The target was the protein archease from the TACK group, with the sequence: MVSMTGGYRFLPHTADIKVEAWGSDLEEAFKYAGIAFSDIIVDVSKVKKKLSREFDADGGDIQELLYNFIERLILFVDLENIIFSDFNIDMKKASTYILNCTAYGDYIDPDIHGYKTLVKAITYHEMEIIEMPEKILIRYVVDI

The starting design was a 69-residue minibinder: QLSISLEQLLAALARHEEHFEYLLENGPPRLSREQLAEHYESSVRRVVRIYLENQARQRRRERRRRRRQ

The two are predicted to dock like this:
Amino acid sequence: MVSMTGGYRFLPHTADIKVEAWGSDLEEAFKYAGIAFSDIIVDVSKVKKKLSREFDADGGDIQELLYNFIERLILFVDLENIIFSDFNIDMKKASTYILNCTAYGDYIDPDIHGYKTLVKAITYHEMEIIEMPEKILIRYVVDI
Amino acid sequence: QLSISLEQLLAALARHEEHFEYLLENGPPRLSREQLAEHYESSVRRVVRIYLENQARQRRRERRRRRRQ
Repeated sequence: MVSMTGGYRFLPHTADIKVEAWGSDLEEAFKYAGIAFSDIIVDVSKVKKKLSREFDADGGDIQELLYNFIERLILFVDLENIIFSDFNIDMKKASTYILNCTAYGDYIDPDIHGYKTLVKAITYHEMEIIEMPEKILIRYVVDI
Repeated sequence: QLSISLEQLLAALARHEEHFEYLLENGPPRLSREQLAEHYESSVRRVVRIYLENQARQRRRERRRRRRQ
């Protein structure tokens, strides 16, 4: 059994939803940030891996990369009605930070997936990327 | 960067209406009807904006191609 080194939880917030996600490296932390995003919208445990999508994102720093990564997920929901339960992420730094992703999920069916809410946007407000010796911690807020 | 057709736009709008109605009946109690309507409106505006931006890009590309010919 491969032990889970990453995860996520929701932190208290008065009006919006705040995510805390972590992993042993940036790719794993971003993976759980993406899974947490899906769990805002549906019960992510009900989302089977019936389809996949490949996409990339970039940013001048890691916060911008995170913003653009989650924004792309918002667009998959809004434009294609697709929600993801798993991610395979490769990250590199060239002139900018670049993320290449294969994401796995399904078309949203409210009765199967338990549709919870809509997400309007990710914000930079209260966004944090914290590097520790054996852990990367991500916090972000979405407007609902 | 994203491109959608008119058919995709119309399908997305219909899905947003279905999801809005679902949440009115089944959504968490912390979201008021007014908040859900605002979210629905925001999502609709985003989808329409993407469609219109793609149409504008296509018109610019067609003008450039015609000038070269």

The site combined a helical stretch of the target, where acidic D78 lay among the nonpolar L75 and L79, with a loop and strand running from Y115 to K120 and the C-terminal I144. The binder covered it mainly with two helices, the first presenting R15, H16, H19, Y22 and L23, and the second E38, H39, S42, R46, V47 and I50. All structures and binding effects described here, however reasonable they seem, were computed rather than measured.

The first trial made the edit Y22W in the binder's first helix, where the tyrosine rested against target P110 and Y115. Predicted binding was unchanged, and the starting design remained the parent sequence. The tryptophan kept these contacts and added a hydrogen bond to target D111, which may have been worth little more than the bonds to water it replaced.

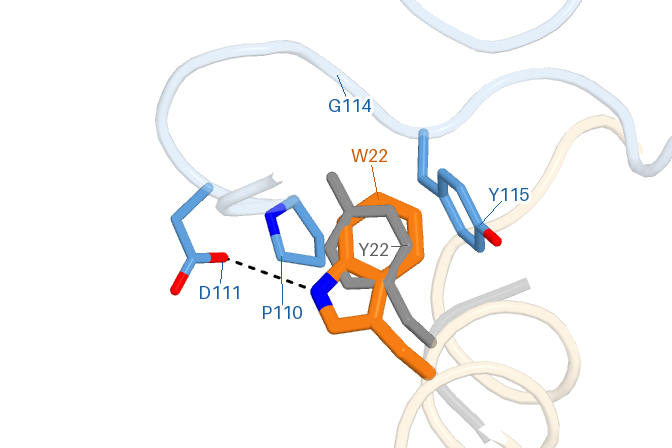
Y22W is shown with target P110, D111, G114 and Y115, with the old side chain in gray, the new one in orange and target residues in blue. In every panel, a dashed line is a polar contact in that particular model; the text goes by what most predictions agree on, which may be fewer bonds.

In the second trial, A12M lengthened a first-helix side chain that only grazed target D78 and L79. The variant performed on a par with the parent sequence in silico and was set aside. Methionine made no firmer contact than alanine. Target D78 gained a hydrogen bond from binder S43 while losing its contacts with binder H16 and V47, changes that may have offset one another.

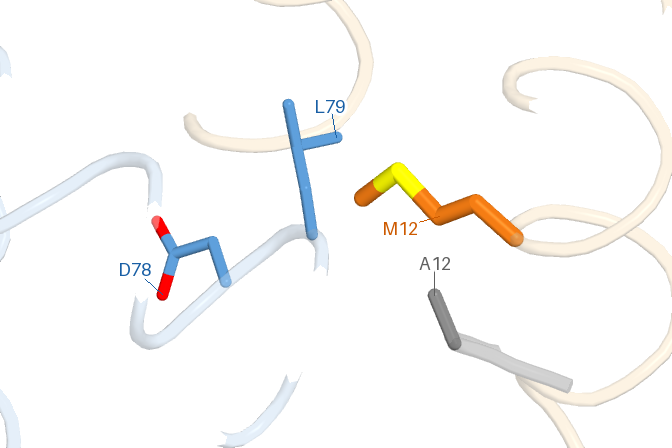
A12M is shown beside target D78 and L79.

The third trial, G27S, altered a binder loop residue with no lasting contact with the target. Predicted binding stayed level, and the glycine was retained. Serine likewise did not engage the target, which probably explained the lack of effect.

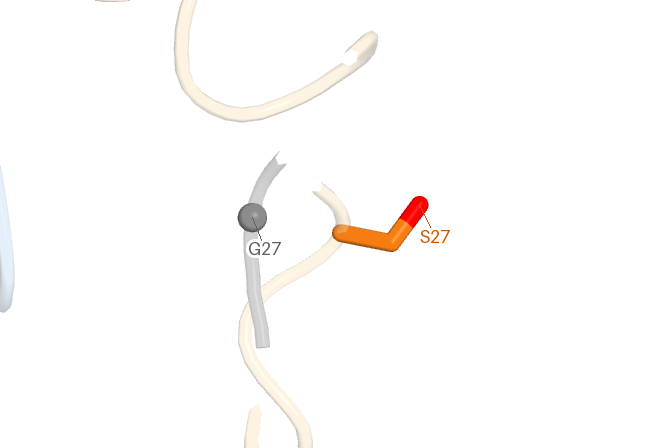
G27S is shown with the old binder laid onto the new pose and no target residue near enough to draw.

E38Q, the fourth trial, removed the charge from a second-helix glutamate that formed a salt bridge with target K120. This made no appreciable difference to predicted binding, and the edit was not kept. The glutamine only brushed K120, suggesting that the salt bridge contributed little, as is common for ion pairs exposed to water.

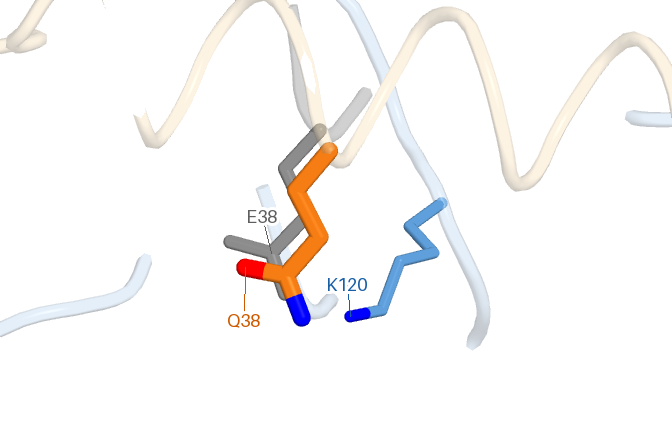
E38Q is shown with target K120.

The fifth trial introduced R46S in the second helix. The arginine lay against target L75, paired with D78 and donated a hydrogen bond to the backbone of K120. The variant underperformed in silico and was dropped. It could not be placed reliably on the target, so its contacts were unknown, but serine presumably lacked the reach and charge to link the target's helix and strand.

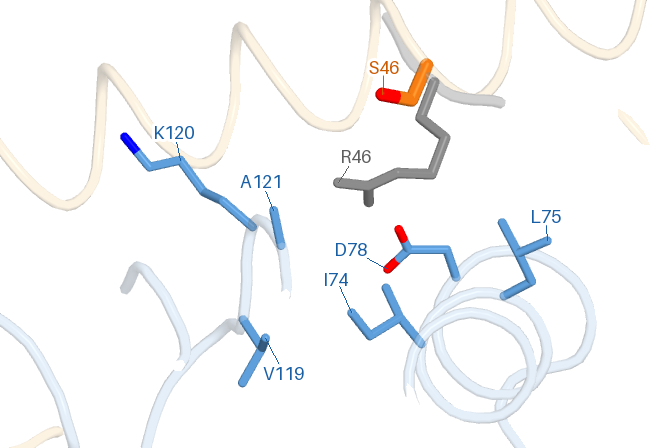
R46S is shown laid onto the earlier design's pose, among target I74, L75, D78, V119, K120 and A121.

In the sixth trial, H39E replaced a second-helix histidine that nestled among target L118, K120 and I144 and hydrogen-bonded to the I144 backbone. Predicted binding was reduced, so the histidine stayed. No dependable binding arrangement emerged. A carboxylate was probably a poor substitute for a ring beside nonpolar side chains, even with a lysine nearby.

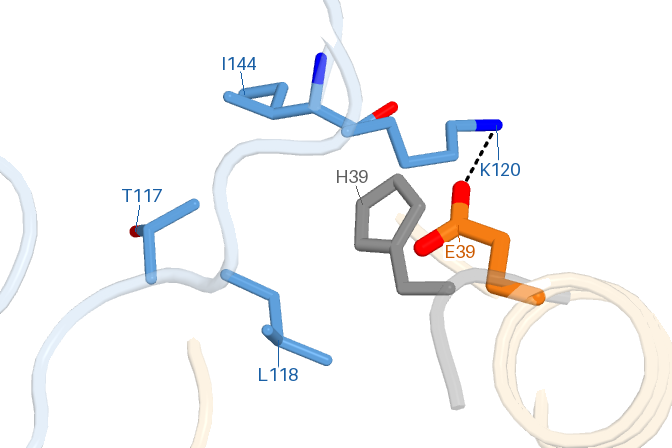
H39E is shown with target T117, L118, K120 and I144.

The seventh trial, L52R, put a charge at a second-helix position that had no steady partner on the target. The variant matched the parent sequence in silico and was not adopted. The arginine found no partner either, and a new contact between binder H39 and target V119 brought no evident benefit.

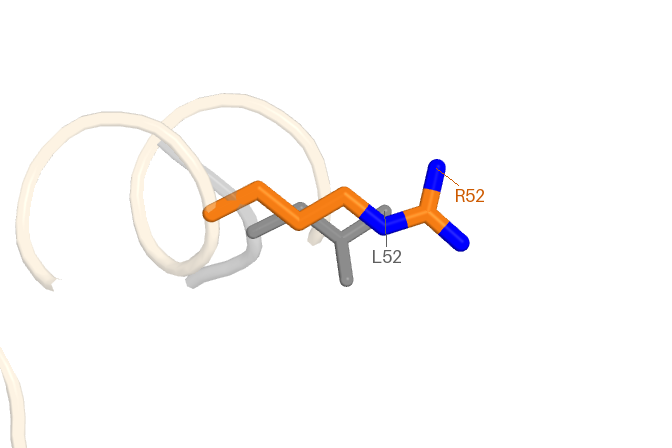
L52R is shown with no target residue close enough to be drawn.

The eighth trial made the edit R46D, reversing the charge of the arginine that touched target L75, D78 and K120. Predicted binding was reduced, and the edit was discarded. As with serine, the binder had no well-defined placement. Aspartate might have repelled D78, but loss of the arginine's interactions could account for both results.

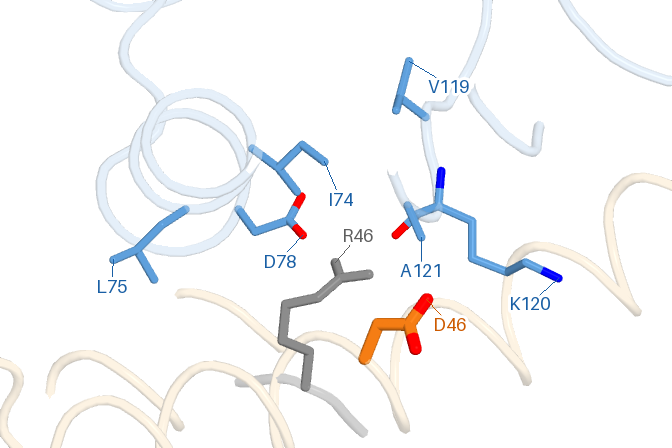
R46D is shown among target I74, L75, D78, V119, K120 and A121.

H19D, in the ninth trial, changed a first-helix residue that leaned on target Y115. With predicted binding unchanged, the parent sequence stood. The aspartate still touched Y115 and also hydrogen-bonded to it, while binder H39 traded its packing against target I144 for contacts with V119. Y115 seemed to accommodate either polar neighbor.

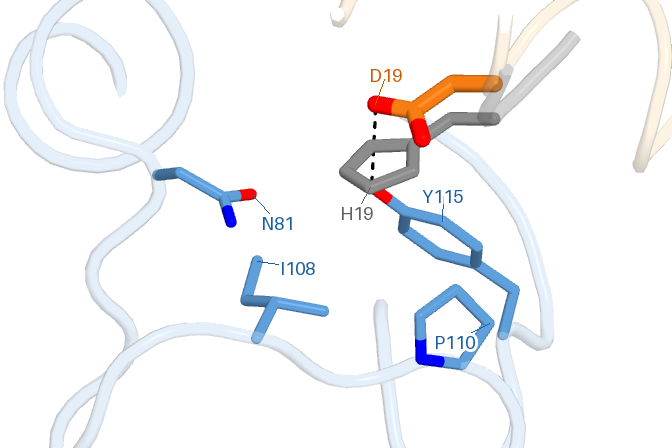
H19D is shown with target N81, I108, P110 and Y115.

The tenth trial, I50A, shortened a second-helix side chain that sat against target L79. The variant outperformed the starting design in silico and became the parent sequence. The alanine met target L75 instead, and binder L2 lost contact with L79. New hydrogen bonds joined binder H19 to target Y115, binder S42 to the target K120 backbone, and binder S43 to target D78. Removing bulk probably let the helix settle into a closer fit.

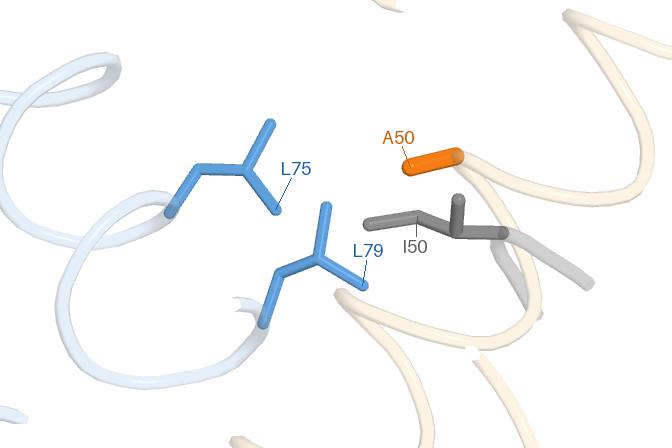
I50A is shown beside target L75 and L79.

In the eleventh trial, S42D replaced the second-helix serine that now both touched target K120 and hydrogen-bonded to its backbone. Predicted binding was greatly reduced, and the serine was retained. The variant had no reliable position on the target. Although aspartate can pair with lysine, it is larger than serine and cannot donate a hydrogen bond as a hydroxyl does, either of which could have mattered so near the backbone.

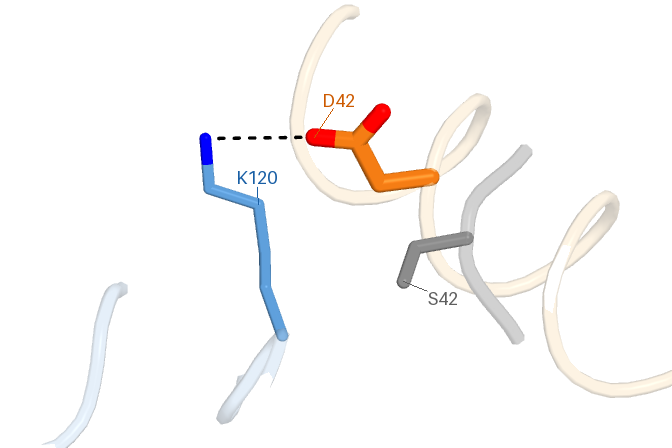
S42D is shown with target K120.

The twelfth trial tested R46N. In the current parent sequence, this arginine formed salt bridges with target E71 and D78, lay along I74 and L75, and bonded to the K120 backbone. The variant underperformed in silico and was not kept. Asparagine hydrogen-bonded to D78 and the K120 backbone but lost the salt bridges and nonpolar contacts. New packing of binder L2 on target F76 and L79, and of binder P28 on target Y115, did not compensate. Hydrogen bonds alone apparently could not replace a long, positive side chain.

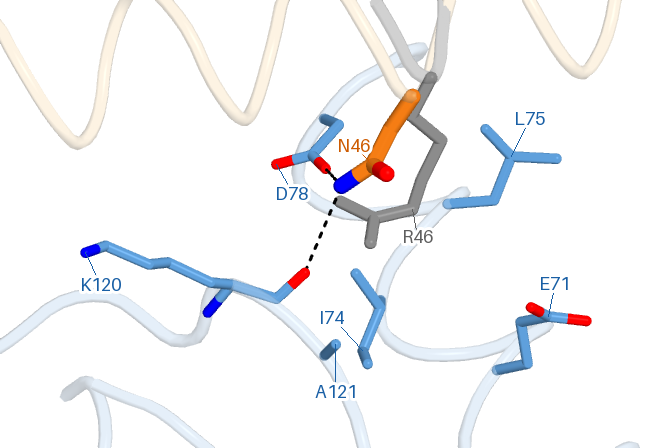
R46N is shown among target E71, I74, L75, D78, K120 and A121.

L23F, the thirteenth trial, enlarged a first-helix residue that rested on target Y115 and L118. Predicted binding was improved, and the edit joined I50A in the parent sequence. Phenylalanine had the same partners, and its broad ring may have covered them more fully. Binder R15 also gained a hydrogen bond to the target D78 backbone, while binder H19 lost its contacts with Y115, so a shift in seating may have contributed.

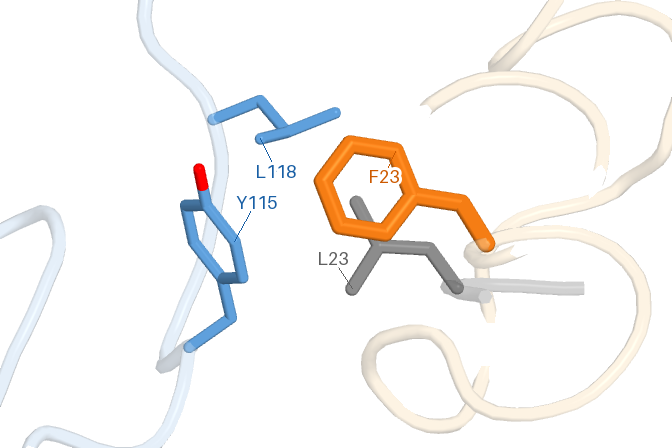
L23F is shown with target Y115 and L118.

The fourteenth trial made the edit R15K in the first helix, where the arginine hydrogen-bonded to the backbone of target D78 and L79 and touched N81. The variant underperformed by a wide margin in silico and was dropped. Lysine kept the N81 contact but not the backbone bonds, and binder H19 returned to target Y115. Positive charge seemed insufficient without the guanidinium group, which can donate to neighboring carbonyls at once.

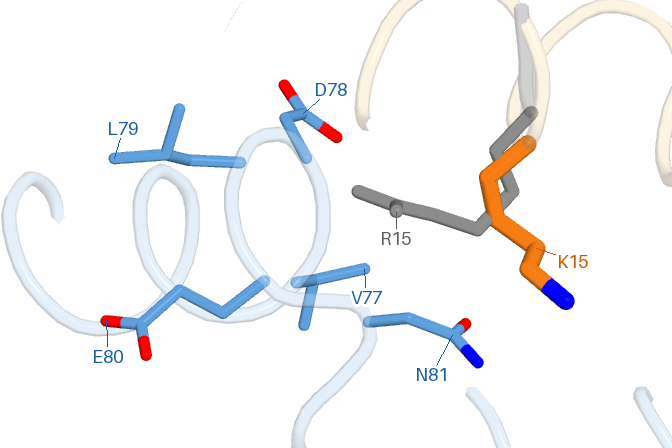
R15K is shown with target V77, D78, L79, E80 and N81.

In the fifteenth trial, R15Q put a neutral amide in place of the same backbone-bonded arginine. Predicted binding was sharply reduced, and the arginine stayed. Glutamine also touched only target N81, which supported the inference that this position depended on arginine's reach and hydrogen-bonding geometry.

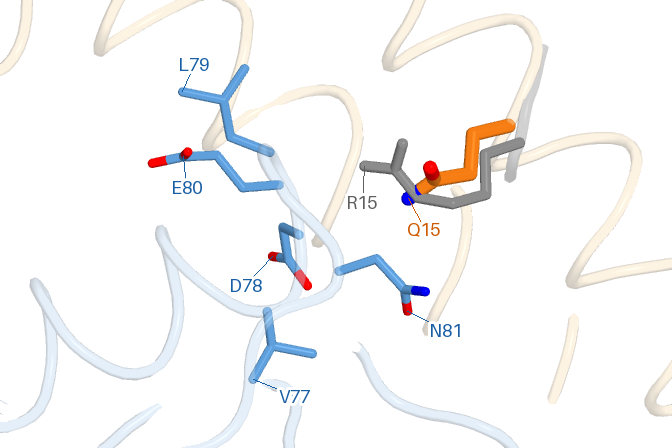
R15Q is shown with target V77, D78, L79, E80 and N81.

The sixteenth trial, H16L, replaced a first-helix histidine that lay against target D78 and hydrogen-bonded to its backbone. The variant far outperformed the parent sequence in silico, and the edit was carried forward. Leucine scarcely reached D78, while binder R15 gained contact with target E80 and lost its bond to the D78 backbone, keeping that to L79. These contacts did not explain so large a gain. Leucine may have stabilized the helix or been easier to shield from water.

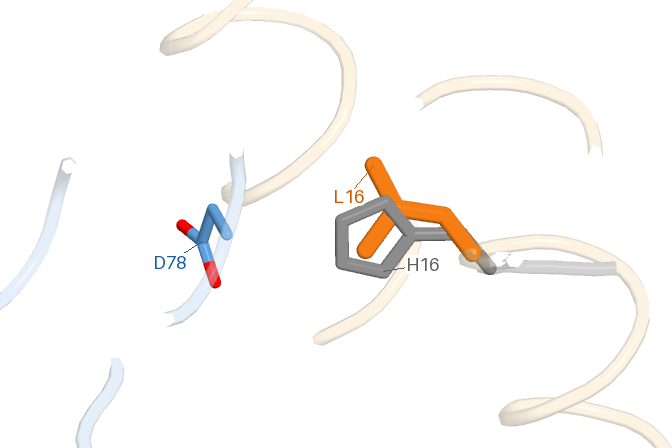
H16L is shown beside target D78.

The best design overall was H16L/L23F/I50A, which had a confidently modelled interface and greatly improved predicted binding relative to the start. Its sequence was: QLSISLEQLLAALARLEEHFEYFLENGPPRLSREQLAEHYESSVRRVVRAYLENQARQRRRERRRRRRQ

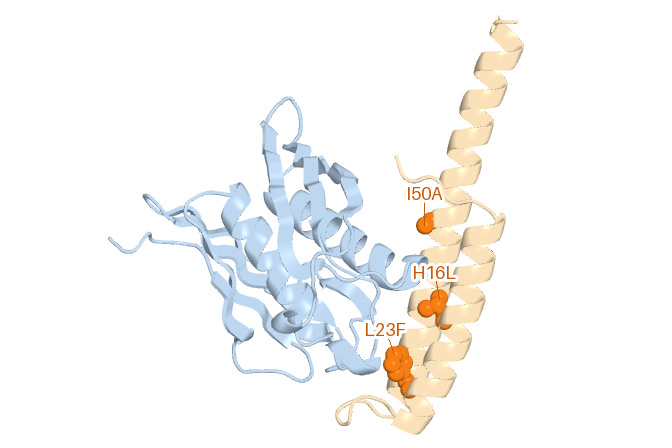
The whole final complex is shown with the target in pale blue, the binder in pale orange and the side chains that differ from the start as orange spheres.

Against this target, the predictions favored a binder that hydrogen-bonded to exposed backbone and covered the adjoining nonpolar surface. Arginine was preferred at binder position 15, reaching the target backbone at L79, and at position 46, spanning target E71, D78, I74, L75 and the K120 backbone. A small hydroxyl suited position 42 beside target K120, and histidine suited position 39 against target L118 and I144. Around these anchors, predicted binding benefited from leucine at 16, phenylalanine at 23 and a small alanine at 50, and was indifferent to the edits tried at 12, 19, 22, 27, 38 and 52. The predictions argued against acidic side chains at 39, 42 and 46, and against shortening either anchoring arginine, even when lysine preserved the charge at 15.